# Changing a nanobody against Lactobacillus bis(5'-nucleosyl)-tetraphosphatase

Target, bis(5'-nucleosyl)-tetraphosphatase from Lactobacillus: MEYSAGAIIFRTIETERKFLIVQSLWHRTWGFPKGHLENHETTLQAAHREVFEETGLRPNFLSQFKTSLTYPVASGQDKLVTLFLAQFDEQQVPIWQPEEIVDGKWVDLKTAKDLLSRPALFNCLQEANNFLDF

Starting nanobody, numbered sequentially along the chain: EVQLVESGGGLVQAGGFLRLSCELRGSLFDIFPMAWFRQAPGKEREFVAGMAFGARYAEFVKGRFTISRDNAKSTVYLQMSSLKPEDTAIYFCARRNLRKNGVSTSAIDYWGRGTQVTVSS

Predicted starting complex, target first:
Amino acid sequence: MEYSAGAIIFRTIETERKFLIVQSLWHRTWGFPKGHLENHETTLQAAHREVFEETGLRPNFLSQFKTSLTYPVASGQDKLVTLFLAQFDEQQVPIWQPEEIVDGKWVDLKTAKDLLSRPALFNCLQEANNFLDF
Amino acid sequence: EVQLVESGGGLVQAGGFLRLSCELRGSLFDIFPMAWFRQAPGKEREFVAGMAFGARYAEFVKGRFTISRDNAKSTVYLQMSSLKPEDTAIYFCARRNLRKNGVSTSAIDYWGRGTQVTVSS
């Protein structure tokens, strides 16, 4: 089992909630900022580190929420990705880590559904949004 | 396995106060939207209040009720004030499915047994 952690980052500006999705360098696929756990990190510690490394942002993590997805990787092992929810209601422009990320967008749910590379990623986003809104 | 256990109902006079509690047992609590519904005799079960990251209230509440949650105790609360005879009903704790939204009973995956609230004039 491989382990990665990252975050669904949201912002709300003038009642409009948007979510950050990023496009990976290697496969040009859209997802959330994430990376492998290192050095005996907790999943939350890895998520903080990877979000900062890949986006330059330090959002406020809502530690009561997490969700996950699992998928097979080329090695034949499964990969478990844990995603936290983090609030970033600032207009600071992200600075992408050039070795990992080629682009990023702040999107609504409709656009995220169209762009996210896996249905399971959108399911995680939907769960996060349903946590935020009743 | 999953259980919602309500408490705090009872008989009060109009204008009175009650605090309902609901503990979720046998499941993860923190990520699930929790809600209170009520059912008066001969009527359908109706949404009262819901708590996700933020709160939502039915229009008839008009500021009289406050929903809150304590994740450490896996418990959601309904603080009721300025109670009226028309608030008389069985109050049900509910957990909304993570893949659904809104206030419909069809979005609920688990219900409590309910607690009676009776408001006398």
């Amino acid at each position: 089992m491989e382990y990665s952690a990252g975050a669904i980052i949201f912002r709300t500006i003038e009642t409009e909630r948007k979510f950050l999705i990023v496009q990976s360098l290697w496969h040009r696929t859209w997802g959330f900022p994430k990376g492998h756990l290192e050095n005996h990190e907790t999943t939350l510690q890895a998520a903080h580190r990877e979000v900062f490394e890949e986006t330059g942002l330090r959002p406020n993590f809502l530690s009561q929420f997490k969700t996950s997805l699992t998928y097979p990787v080329a090695s034949g092992q499964d990969k478990l990705v844990t995603l936290f929810l983090a609030q970033f209601d600032e207009q600071q422009v992200p600075i992408w880590q050039p070795e990992e990320i080629v682009d990023g967008k702040w999107v609504d749910l409709k656009t995220a559904k169209d762009l996210l590379s896996r249905p399971a990623l959108f399911n995680c986003l939907q769960e996060a949004n349903n946590f935020l809104d009743f | 396995e999953v259980q919602l256990v309500e408490s705090g109902g009872g008989l009060v006079q109009a204008g009175g106060f009650l605090r309902l509690s609901c503990e979720l047992r046998g499941s993860l609590f923190d990520i699930f939207p929790m809600a209170w519904f009520r059912q008066a005799p001969g009527k359908e079960r109706e949404f009262v209040a819901g708590m996700a990251f933020g709160a939502r209230y039915a229009e008839f509440v008009k500021g009289r009720f406050t929903i809150s949650r304590d994740n450490a105790k896996s418990t959601v609360y309904l603080q009721m004030s300025s109670l009226k005879p028309e608030d008389t009903a069985i109050y049900f704790c509910a957990r909304r499915n993570l893949r659904k939204n809104g206030v419909s009973t069809s979005a609920i995956d688990y219900w409590g047994r309910g607690t009676q609230v009776t408001v006398s004039s």

Every structure and outcome here is computed, and none comes from measurement.

1. What follows from Gly54→Tyr and Gly102→Phe, where the nanobody's glycines only graze target Leu132 and Phe134, respectively? Predicted binding is about the same, so the starting design remains the parent. Tyr54 lies against target Leu132 and hydrogen-bonds to its backbone and to Gln87, while Phe102 finds no lasting partner. Contacts lost elsewhere, including binder Ile31 with target Phe65, may offset the gains.

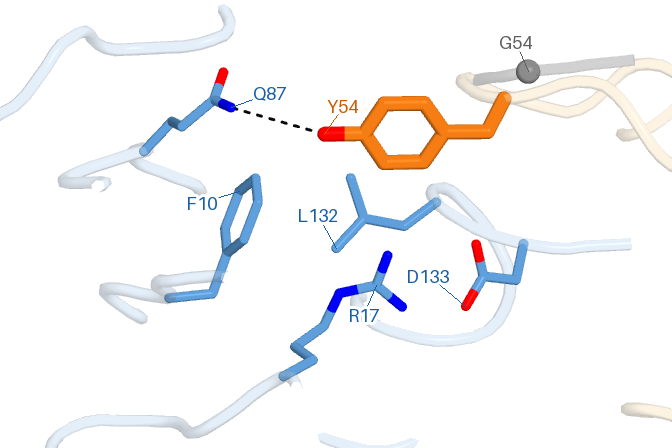
Gly54→Tyr near target Gln87, Leu132 and Asp133, with the old residue gray, the new one orange and the target's residues blue. Only one of the repeated predictions is pictured each time, with dashes for its possible hydrogen bonds; the text goes by what most predictions agree on, which may be fewer bonds.

2. Binder Leu28 has no steady target contact, while Ala52 in CDR2 rests against target Phe131, Asp133 and Phe134. What do Leu28→Gly and Ala52→Gly do? The variant is expected to bind about as well as the parent, which stays. Gly52 only brushes the two phenylalanines, and binder Val103 loses target Phe134. The alanine's methyl group appears dispensable in this pairing.

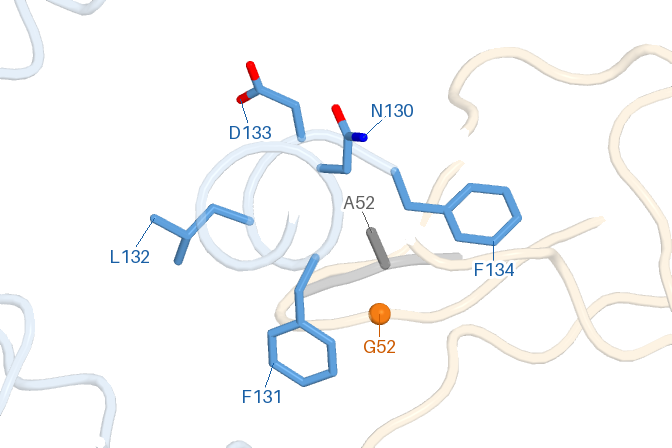
Ala52→Gly beside target Phe131, Asp133 and Phe134.

3. How do Met34→Leu and Arg56→Tyr fare, when binder Met34 skims target Phe134 and Arg56 both lies against it and hydrogen-bonds to its backbone? They are predicted to impair binding severely, and no reliable complex emerges. Phe134 ends the target chain, so its carboxylate may favor a positive partner, which tyrosine is not. The part played by Leu34 is unknown.

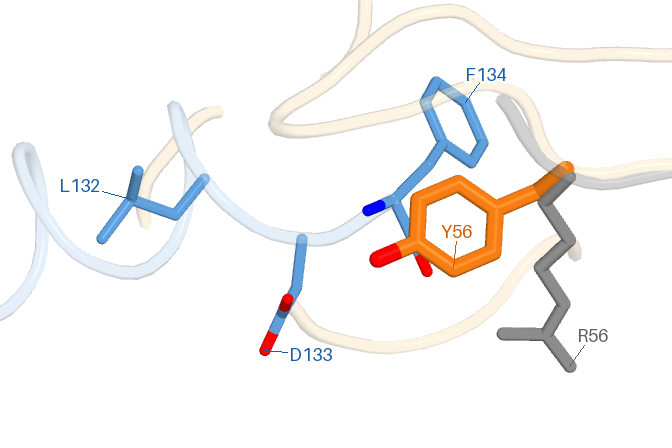
Arg56→Tyr near target Asp133 and Phe134, with the variant laid onto the parent's pose.

4. Binder Gly50 is at the fringe of target Phe134, Phe53 covers target Leu62, Phe131 and Leu132, and Arg99 touches target Asn123 and forms a salt bridge with Glu127. What comes of Gly50→Glu, Phe53→Met and Arg99→Ser? The result is expected to be a far weaker binder, with no dependable placement. Glu50 could crowd Phe134 or repel its carboxylate, but the three effects cannot be separated.

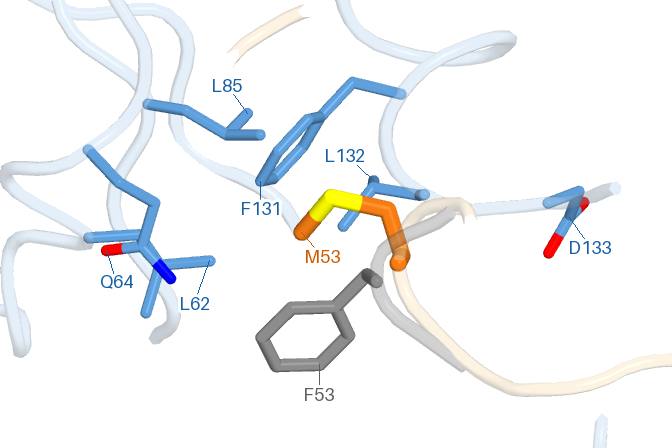
Phe53→Met near target Leu62, Phe131 and Leu132, superposed on the parent's pose.

5. In CDR1, Ile31 touches target Phe65 and Pro33 touches target Phe134. What happens with Ile31→Phe and Pro33→Ala? Predicted binding falls sharply, and the docking becomes uncertain. A ring may be too bulky at position 31, or alanine may cover too little of Phe134.

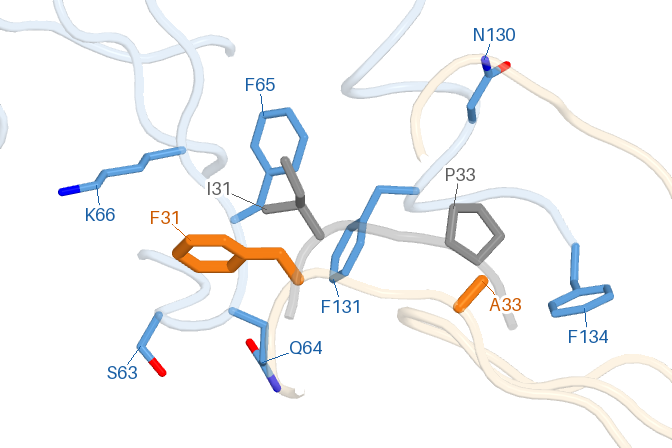
Ile31→Phe and Pro33→Ala with target Phe65, Phe131 and Phe134.

6. What about Asp30→Ser, Pro33→Ile and Ala52→Val? Binder Asp30 grazes target Gln64 and Phe131, while Pro33 and Ala52 both meet target Phe134. This combination is expected to be a much weaker binder and has no trustworthy bound arrangement. Enlarging two side chains against the same ring may overfill the space around it.

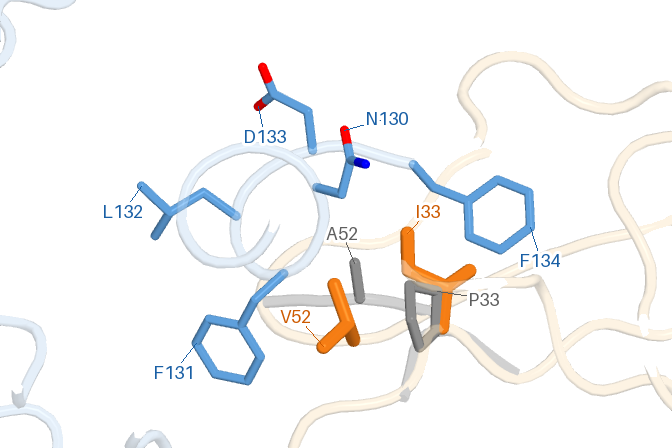
Pro33→Ile and Ala52→Val around target Phe131 and Phe134, overlaid on the parent's pose.

7. Binder Gly50 sits just off target Phe134, and the backbone of Lys100 in CDR3 hydrogen-bonds to target Asn130. Where do Gly50→Arg and Lys100→Glu lead? They are predicted to impair binding greatly, leaving the complex unresolved. Both charges have now accompanied a loss at position 50, which suggests a problem of size. Glu100 also brings negative charge toward an acidic stretch of the target.

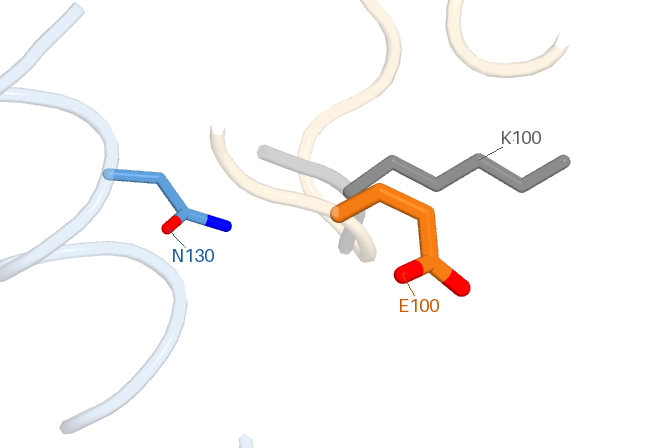
Lys100→Glu beside target Asn130, with the variant placed in the parent's pose.

8. What if Gly50→Glu, next to target Phe134, is paired with Leu98→Glu, whose leucine leans on target Glu127 and bonds through its backbone to Asn130? A far weaker binder is expected, with no clear way of docking. Crowding at position 50 is again plausible, as is repulsion between binder Glu98 and target Glu127.

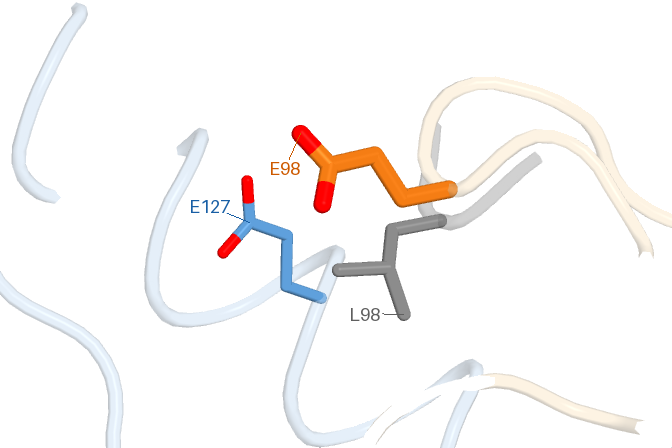
Leu98→Glu beside target Glu127, superposed on the parent's pose.

9. How does the parent respond to Ile31→Met, at its contact with target Phe65, and Arg56→Phe, at its hydrogen bond to target Phe134? The pair is predicted to impair binding heavily and yields no reliable complex. As in step 3, an aromatic ring cannot reproduce arginine's charge and reach, though Met31 may contribute to the loss.

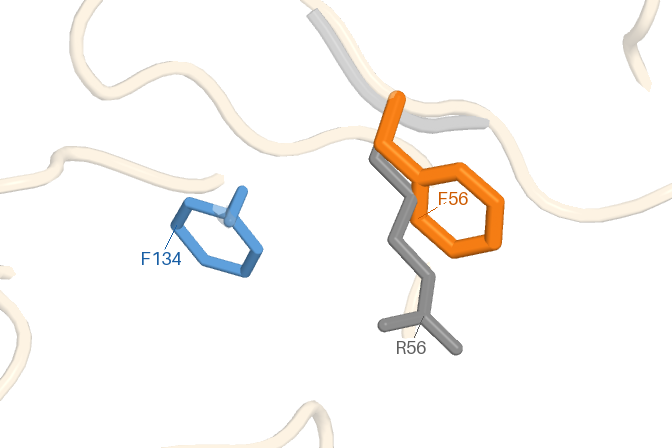
Arg56→Phe beside target Phe134, overlaid on the parent's pose.

10. Binder Phe53 spans target Leu62, Phe131 and Leu132, and Arg99 pairs with target Glu127. What do Phe53→Leu and Arg99→Ser produce? This variant is expected to be a stronger binder and becomes the parent. Leu53 retains the contact with Leu132 and the backbone hydrogen bond to Phe131, while Ser99 merely brushes target Asn130. These reduced contacts do not explain the gain. The salt bridge seems dispensable, however, so the loss in step 4 more likely involves Glu50 or Met53.

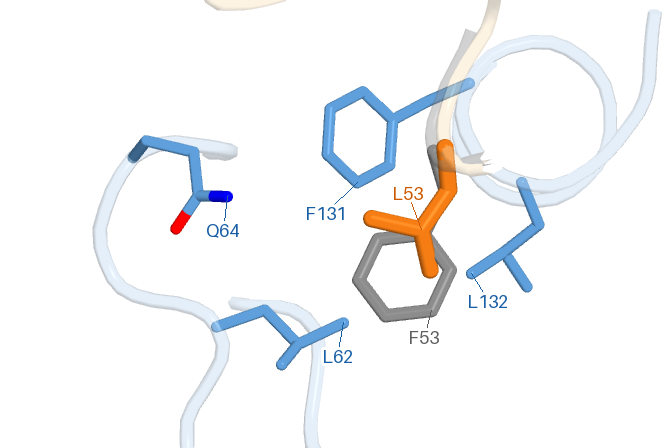
Phe53→Leu among target Leu62, Gln64, Phe131 and Leu132.

11. In the new parent, Leu98 touches target Glu127 and Phe131 and bonds to Asn130, while Gly102 grazes target Phe134. What is the effect of Leu98→Gly and Gly102→Ser? Predicted binding drops steeply, with no settled placement. Position 102 accepts phenylalanine in step 1, so suspicion falls more on Gly98, which removes a hydrophobic side chain and may loosen CDR3.

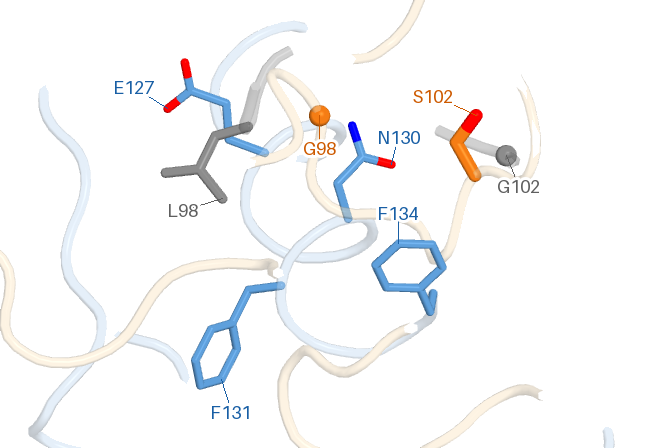
Leu98→Gly and Gly102→Ser near target Glu127, Asn130, Phe131 and Phe134, laid onto the parent's pose.

12. Binder Met51 and Gly54 lightly touch target Phe134 and Leu132, respectively, while Arg96 lies against Phe134 and hydrogen-bonds to the backbones of target Asn130 and Asp133. What follows from Met51→Ala, Gly54→Leu and Arg96→Tyr? The design is expected to be a much weaker binder, and its docking is unreliable. Tyrosine probably cannot bridge the two backbone groups as arginine does, although the other changes may share the blame.

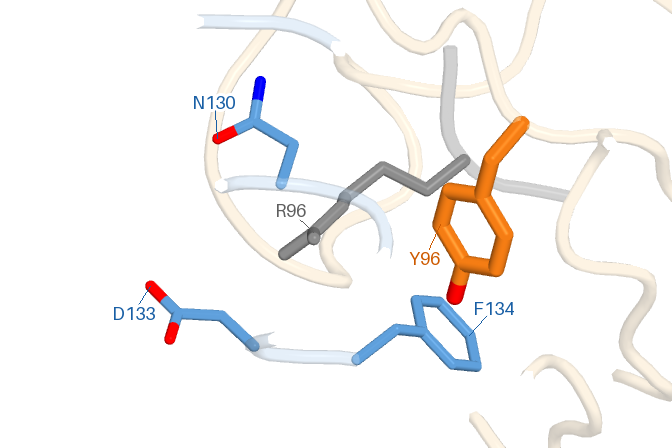
Arg96→Tyr with target Asn130, Asp133 and Phe134.

13. What do Ile31→Val and Pro33→Asn do at the CDR1 contacts with target Phe65 and Phe134? They are predicted to impair binding badly, leaving no dependable complex. Valine is a modest trim, so the likelier cause is a polar amide placed against the Phe134 ring.

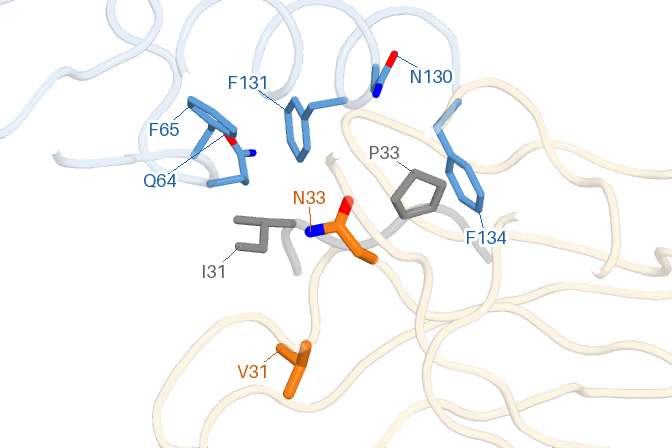
Ile31→Val and Pro33→Asn near target Phe65, Phe131 and Phe134.

14. Binder Ile31 rests on target Phe65, and Val103 in CDR3 on target Phe134. How do Ile31→Thr and Val103→Thr fare? They are predicted to improve binding, and both are carried forward. Each threonine keeps its aromatic contact, and Thr31 adds a hydrogen bond to the backbone of target Gln64. Phenylalanine, methionine and valine lack the hydroxyl for this bond, which may explain the gain, though Thr103 could also help.

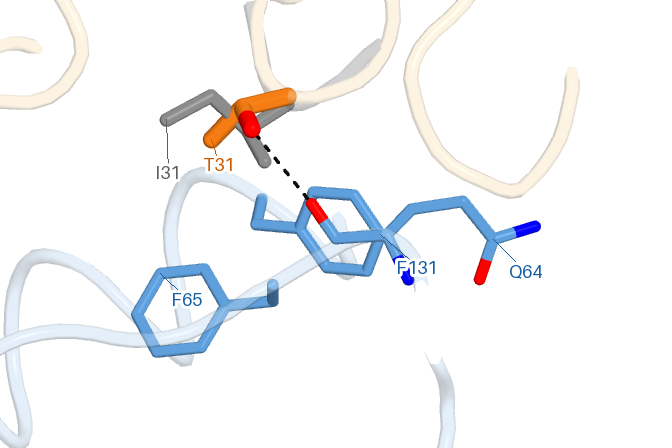
Ile31→Thr beside target Gln64, Phe65 and Phe131.

15. Binder Asp30 now lies against target Gln64, while Leu98 touches target Phe131 and bonds to Asn130. What comes of Asp30→Arg and Leu98→Pro? A weaker binder is expected, so the parent stays. Arg30 forms a salt bridge with target Glu127, and Pro98 keeps the Asn130 bond but meets Glu127 instead of Phe131. Losing leucine's contact or constraining CDR3 may outweigh the new charge pair.

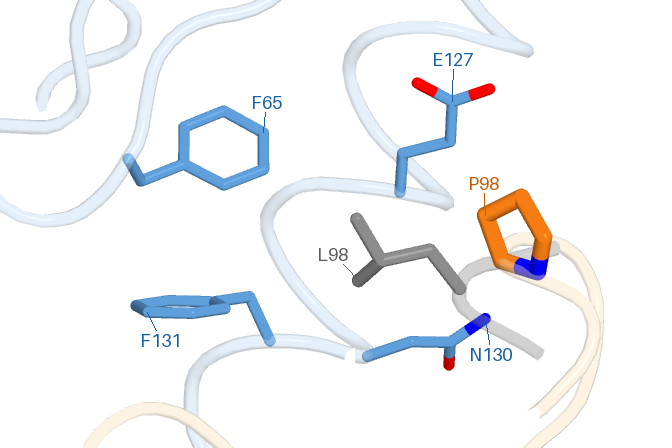
Leu98→Pro near target Glu127, Asn130 and Phe131.

16. Binder Phe29 has no steady target contact, Asp30 meets target Gln64, and Pro33 meets target Phe134. What results from Phe29→Asp, Asp30→Arg and Pro33→Val? The trio is predicted to improve binding and is kept. Asp29 stays clear of the target and Arg30 only grazes Gln64, but Val33 reaches both Phe131 and Phe134. Binder Thr31 gains target Phe131 and a bond to the Lys66 backbone, Leu53 gains target Leu62, and Ala52 loses target Asp133. Valine may fit where alanine is too small, asparagine too polar and isoleucine too large alongside Val52, but no variant isolates it.

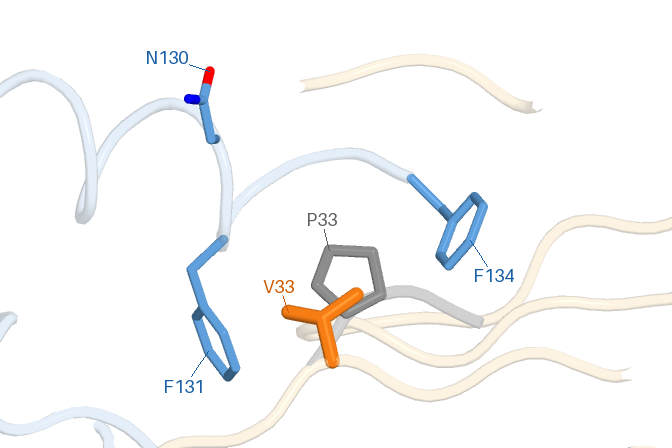
Pro33→Val with target Asn130, Phe131 and Phe134.

The best design combines steps 10, 14 and 16. It is expected to be a far stronger binder than the start, with moderate confidence in its modelled interface.

Final nanobody: EVQLVESGGGLVQAGGFLRLSCELRGSLDRTFVMAWFRQAPGKEREFVAGMALGARYAEFVKGRFTISRDNAKSTVYLQMSSLKPEDTAIYFCARRNLSKNGTSTSAIDYWGRGTQVTVSS

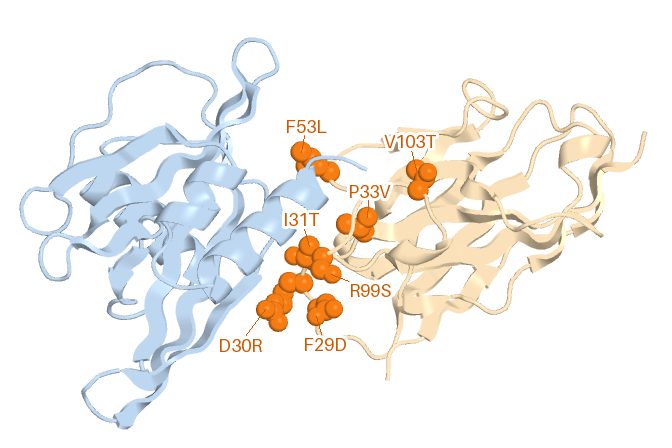
The final complex, with the target pale blue, the nanobody pale orange and side chains that differ from the start as orange spheres.

The predictions favor a binder that encloses the target's terminal Phe134, here with Val33, Ala35, Phe47, Ala52 and Thr103. Binder Arg56 hydrogen-bonds to that residue's backbone and Arg96 to the backbones of target Asn130 and Asp133, while the main chain of binder residues 98 to 100 holds Asn130. Around this core, they favor leucine at binder position 53 against target Leu62, Phe131 and Leu132, leucine at 98 near target Glu127, and a small hydroxyl-bearing residue at 31 beside target Phe65.

They disfavor large charged residues at binder position 50, aromatic replacements for Arg56 or Arg96, a polar amide at 33, paired enlargement at 33 and 52, and glutamate at 98 or 100. A salt bridge to target Glu127 appears unnecessary. Since every step combines changes, these preferences for individual positions remain inferences.